# A minibinder against a helical face and its neighbouring strands

A tyrosine is the landmark of this site, presenting an aromatic ring from a helix with a proline just beyond it. The target is a ribosomal protein/NADH dehydrogenase domain-containing protein from Umbelopsis, possibly a single domain of it, and the binder has 94 residues. All structures and binding outcomes here are computer predictions, not measurements.

Target sequence: MSTQKILSRLQSGLGAAKLSPNITKISVSLATKGKNECAGARHFIKEDLPGVQYNNPAVEYEIIKSPEAAVKPVLTVSFADQSTKTIDLARQQSSSICKQLLEIAA

Starting binder: HHGKFSKKEKEEIKKQLREDLQVLLDWFELIIMPIIDATKNLNSLIKKLEAGEAESEEKAIQDIINTIDLLFRLRIVAKNYERIIESYIEDLNQ

The binder lays two helices across the target. The first runs from target P67, T32 and K33, past R42 and K46, to the N-terminal helix carrying T3, I6 and L10. The second returns over the target's Y54 and P57 to strand residues Y61, I63 and K65. Replacements are always in the binder, and each variant is built on and compared with the best design so far, the reference.

## L30->H and I31->Y

In the first helix, L30 rests against target M1 and I6, and I31 against L10. With histidine and tyrosine there, the variant ranks far lower. No reliable pose emerges. Partly polar rings may fit this aliphatic patch poorly, though either replacement could be responsible.

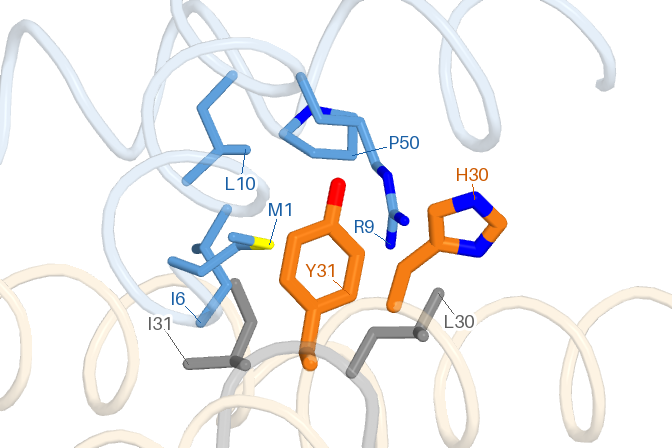
L30->H and I31->Y near target M1, I6, R9, L10 and P50, with old side chains gray, new ones orange and target residues blue. Throughout, dashed lines are the polar contacts of just the one model drawn; the text counts only contacts that most of the models share.

## H2->W and P34->L

H2, in the binder's opening loop, has no lasting contact, while P34 meets target T3, I6 and L7 from the first helix. The modelled interaction gets stronger, and this becomes the reference. W2 stays clear of the target and L34 keeps the proline's partners. Leucine is the likelier contributor, since it offers a nonpolar side chain and restores a helical backbone hydrogen bond.

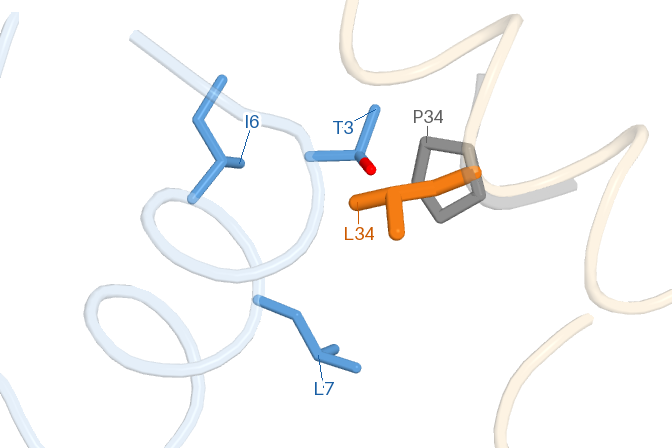
P34->L beside target T3, I6 and L7.

## W27->Q and L34->H

These first-helix positions share the target's N-terminal helix: W27 covers I6 and R9, and L34 covers T3, I6 and L7. The variant ranks worse. Q27 reaches only I6, while H34 gives up I6 and hydrogen-bonds to the T3 backbone. That bond probably cannot repay the lost nonpolar cover.

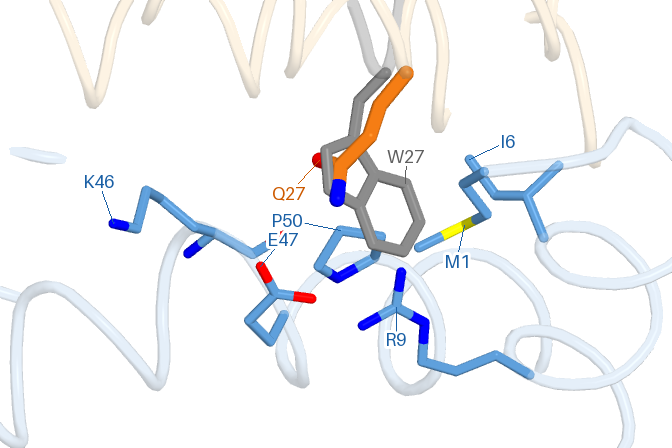
W27->Q among target M1, I6, R9, K46, E47 and P50.

## R73->V and S87->Y

In the second helix, R73 lies across target Y54 and P57 and hydrogen-bonds to the Y54 backbone, despite the like charge of K18 nearby. S87 hydrogen-bonds to target K65. Replacing both ranks much lower, with no dependable placement of the binder. Valine lacks arginine's reach and hydrogen-bond donors, and tyrosine may crowd K65.

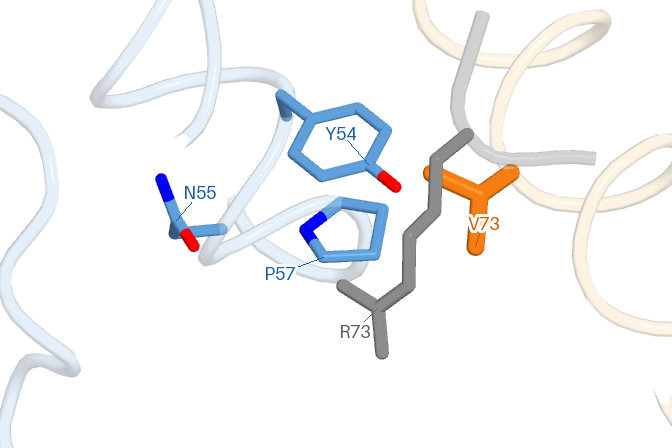
R73->V next to target Y54, N55 and P57.

## H1->W and Y81->I

The terminal H1 touches target P67. Y81, in the second helix, sits on target P50 and hydrogen-bonds to the K46 backbone. Here the modelled interaction gets much weaker. W1 still meets P67, but I81 only grazes Q53. Suspicion falls on position 81, where isoleucine supplies neither the ring nor the hydroxyl.

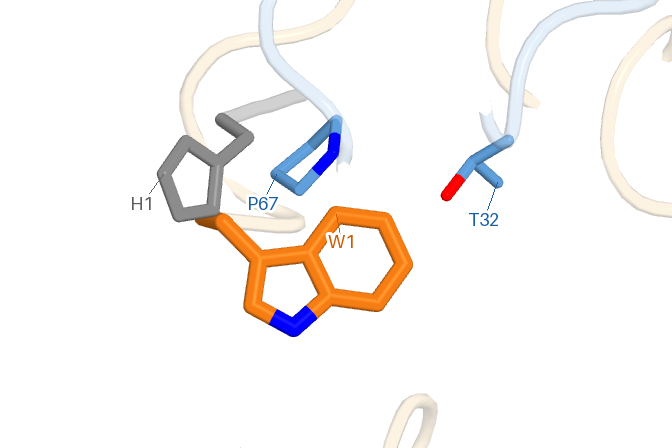
H1->W near target T32 and P67.

## H1->W and R73->G

The histidine by target P67 again becomes tryptophan, and the arginine spanning Y54 and P57 becomes glycine. This pair ranks far worse and yields no trustworthy pose. Glycine removes the whole side chain and tends to loosen a helix, but W1 has now featured in two large drops and cannot be cleared.

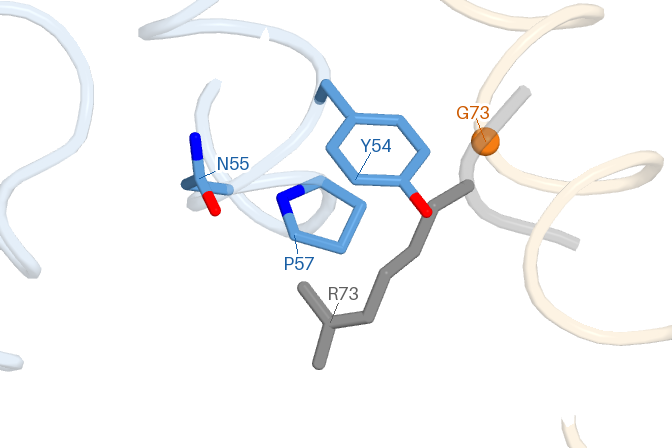
R73->G beside target Y54, N55 and P57.

## D37->S and I76->L

D37 just brushes target T3 from the first helix, and I76 contacts P57 from the second. The variant ranks higher and takes over as the reference. S37 settles against T3, L76 keeps P57, and the distant binder K4 gains a salt bridge to target E68. A small neutral residue may suit T3, and leucine favors a helix more than isoleucine does, but the credit cannot be divided.

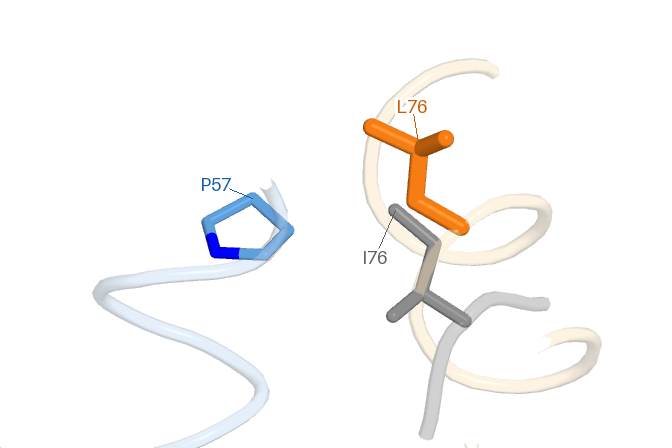
I76->L against target P57.

## R73->S and D91->A

R73 holds target Y54 and P57, while D91, late in the second helix, forms a salt bridge with K65. With serine and alanine, the modelled interaction weakens. S73 retains only P57, and A91 touches K65 without pairing with its charge. Losing a polar anchor in each region could explain the drop.

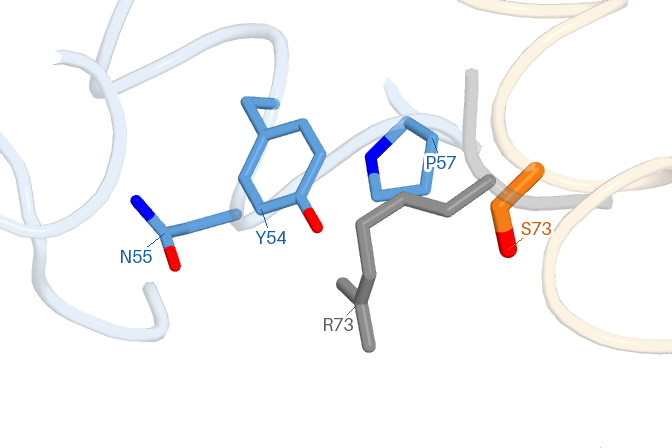
R73->S near target Y54, N55 and P57.

## L17->R and I84->V

L17 in the first helix contacts target T32 and K65, and I84 in the second lies on I63. The result ranks far lower. The binder shifts, R17 ends up against the similarly charged target R42, and V84 hardly reaches I45 and I63. Repulsion and thinner packing are both plausible causes.

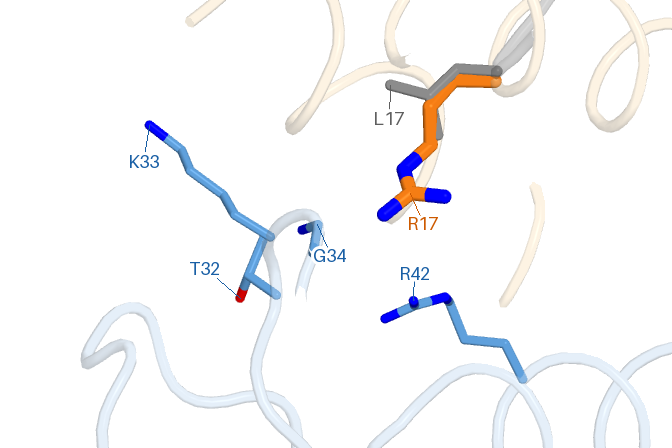
L17->R near target T32, K33, G34 and R42, with the old binder laid onto the new pose.

## E9->A and I13->M

Early in the first helix, E9 has no persistent partner in this reference, and I13 touches target T32 and P67. The ranking is essentially unchanged, so the reference stays. A9 makes no steady contact, while M13 keeps both partners and adds K33. This loop surface seems to accept a longer, flexible nonpolar chain.

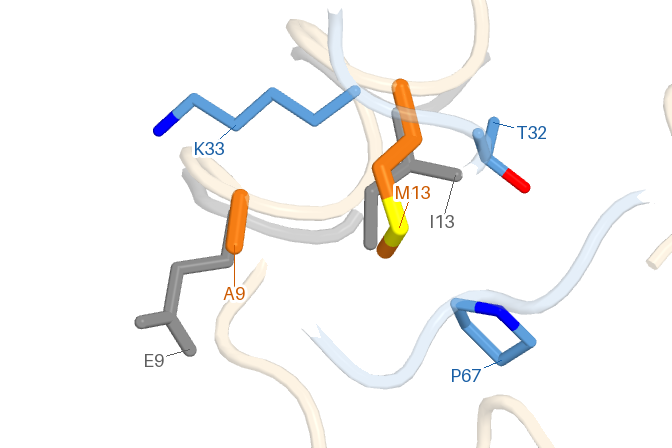
I13->M and E9->A by target T32, K33 and P67.

## I13->N and I84->L

Both isoleucines make packing contacts, I13 with target T32 and P67, and I84 with I63. This variant ranks worse. In a shifted pose, N13 hydrogen-bonds to the target G34 backbone, L84 meets I45 and I63, and binder F5 leaves P67. Since L84 still packs, the polar residue at 13 is the likelier cause.

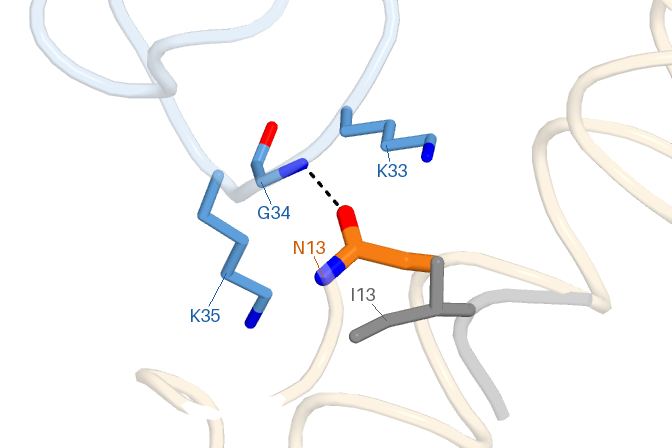
I13->N near target K33, G34 and K35, with the old binder laid onto the new pose.

## L17->Q and L24->I

Along the first helix, L17 lies against target T32 and K65, while L24 only skims I45 and I63. The ranking falls a long way, and the binder finds no convincing pose. Glutamine is uncharged, so repulsion may not be the whole story at 17: the position may need a nonpolar chain. Isoleucine's branching at 24 could also matter.

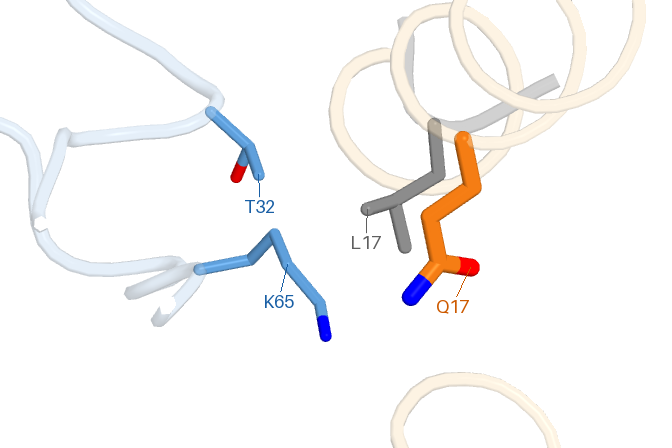
L17->Q by target T32 and K65, with the variant laid onto the earlier design's pose.

## E9->K and L70->M

E9 lacks a steady contact, and L70, in the second helix, touches target L7 and Y54. The modelled interaction gets weaker. K9 finds no partner and M70 keeps both of leucine's, so these contacts do not explain the result. Binder L17 does lose target K65, and a lysine may be unwelcome near target K33.

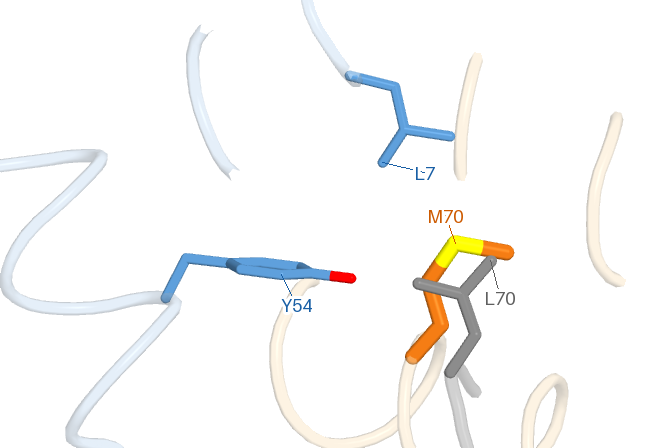
L70->M with target L7 and Y54.

## R73->V and L74->M

These second-helix neighbours both lean on target Y54, with R73 also bonding to its backbone and covering P57. The variant ranks much worse, and its pose is unresolved. Valine at 73 has now accompanied this outcome with two different partners, which points toward the missing arginine without clearing M74.

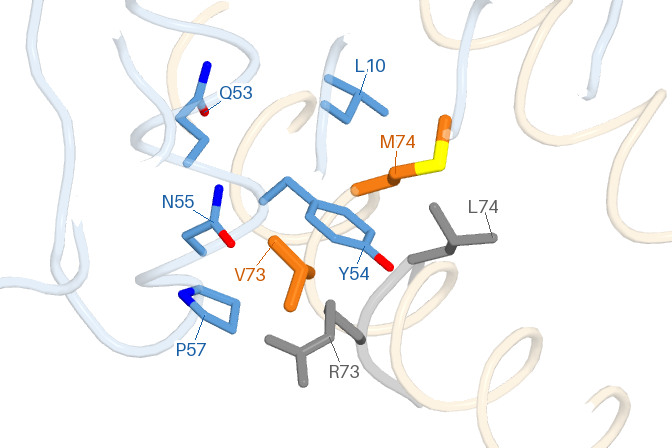
R73->V and L74->M near target L10, Q53, Y54, N55 and P57, with the variant laid onto the earlier design's pose.

## H1->N and Y88->F

H1 has no regular contact in this reference, while Y88 covers target I63 and K65 from the second helix. This pair ranks better and is carried forward as the reference. N1 remains free, F88 keeps both partners, and binder L24 now packs against I63. Dropping the hydroxyl may let the ring sit more comfortably on this strand, although N1 could contribute.

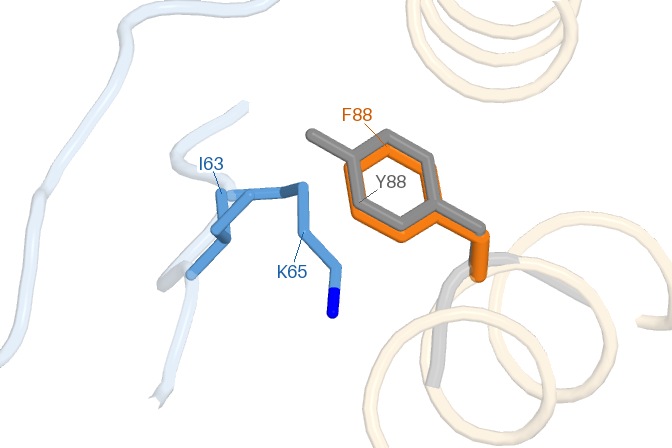
Y88->F over target I63 and K65.

## I13->L and L24->A

In the first helix, I13 now contacts target K33 and P67, and L24 contacts I63. The modelled interaction becomes far weaker. L13 still packs, on T32 and P67, but A24 loses touch with the target, and binder S87 loses its hydrogen bond to K65. Methionine appeared tolerable at 13, so a gap left by alanine is the more likely explanation.

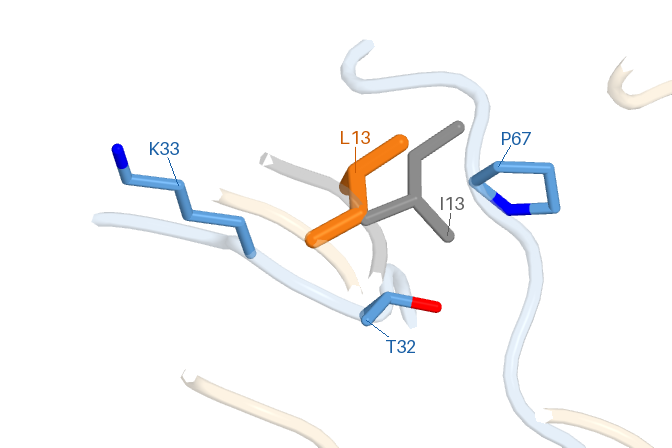
I13->L near target T32, K33 and P67.

## L30->F and D91->A

L30 rests on target I6, and at the opposite end of the interface D91 pairs with K65. Together the replacements rank much lower. F30 touches T3 and I6, A91 has no lasting contact, and K65 pairs with binder D20 instead. The ring may be too bulky and the lost aspartate may cost too; both positions have featured in earlier drops.

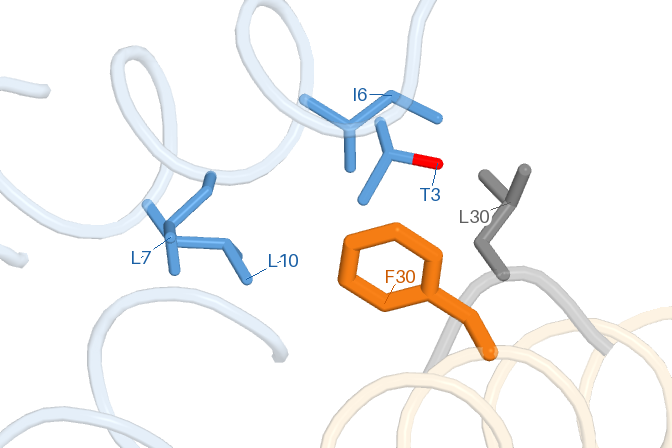
L30->F by target T3, I6, L7 and L10.

## L76->I and V77->T

In the second helix, L76 meets target P57 and V77 meets Q53. The variant ranks lower. I76 keeps P57, but T77 makes only glancing contact with Q53 and Y54, and binder R73 and Y81 lose their hydrogen bonds to the target. A hydroxyl in place of a methyl may unsettle this patch, as may the return to isoleucine.

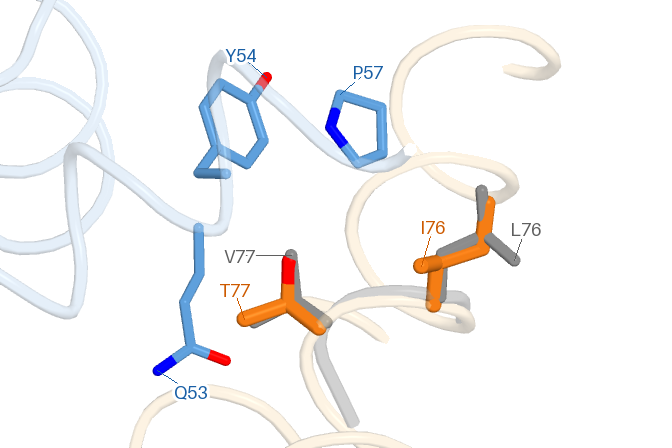
V77->T and L76->I near target Q53, Y54 and P57.

## E12->S and S37->G

Both sit at the margins of the first helix's footprint, E12 grazing target T32 and K33, and S37 touching T3. The modelled interaction holds about level, and the reference is retained. S12 brushes T32 and G37 makes no steady contact, suggesting that neither original side chain carries much load.

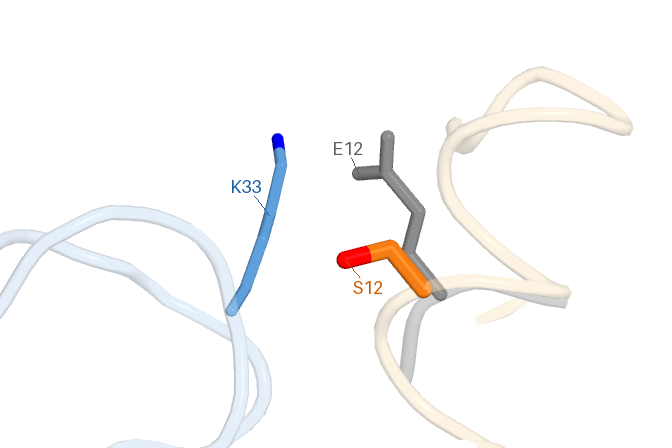
E12->S near target K33.

## What this target wants from a binder

The best design carries H1->N, H2->W, P34->L, D37->S, I76->L and Y88->F. It ranks far higher than the start, with a confidently predicted interface.

Final binder: NWGKFSKKEKEEIKKQLREDLQVLLDWFELIIMLIISATKNLNSLIKKLEAGEAESEEKAIQDIINTIDLLFRLRLVAKNYERIIESFIEDLNQ

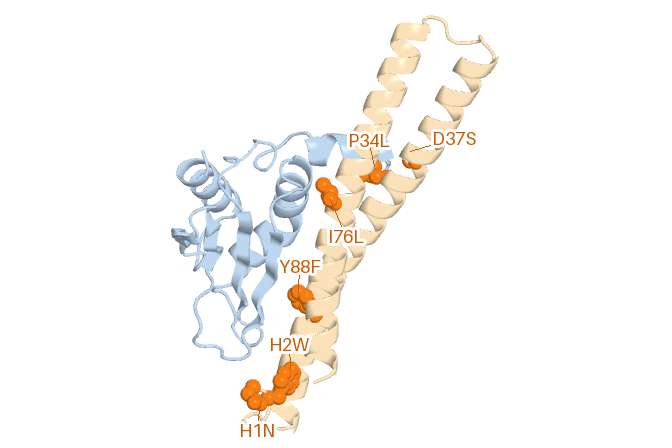
The final complex, with the target pale blue, the binder pale orange and side chains that differ from the start as orange spheres.

Because replacements came in pairs, preferences at single positions remain inferences. Over the target's N-terminal helix, the predictions favor binder W27 and leucines at 30 and 34. Around target Q53, Y54 and P57, they favor nonpolar L70, L74, L76 and V77, together with the reach and hydrogen bonding of R73 and Y81. Every variant that shortens R73 ranks lower.

On the target's I63, the predictions favor close nonpolar packing from binder L24, I84 and F88, with S87 and D91 meeting the charge of target K65. By the target's T32, K33 and P67 loops, they favor nonpolar chains at binder 13 and 17, while binder D20 pairs with target R42. Binder positions 12 and 37 look forgiving.

The changes to avoid, on these predictions, are polar residues in the nonpolar patches, rings at binder 30, smaller side chains at 24, 73 or 81, loss of the acid at 91, and new positive charge near the target's R42 or K33.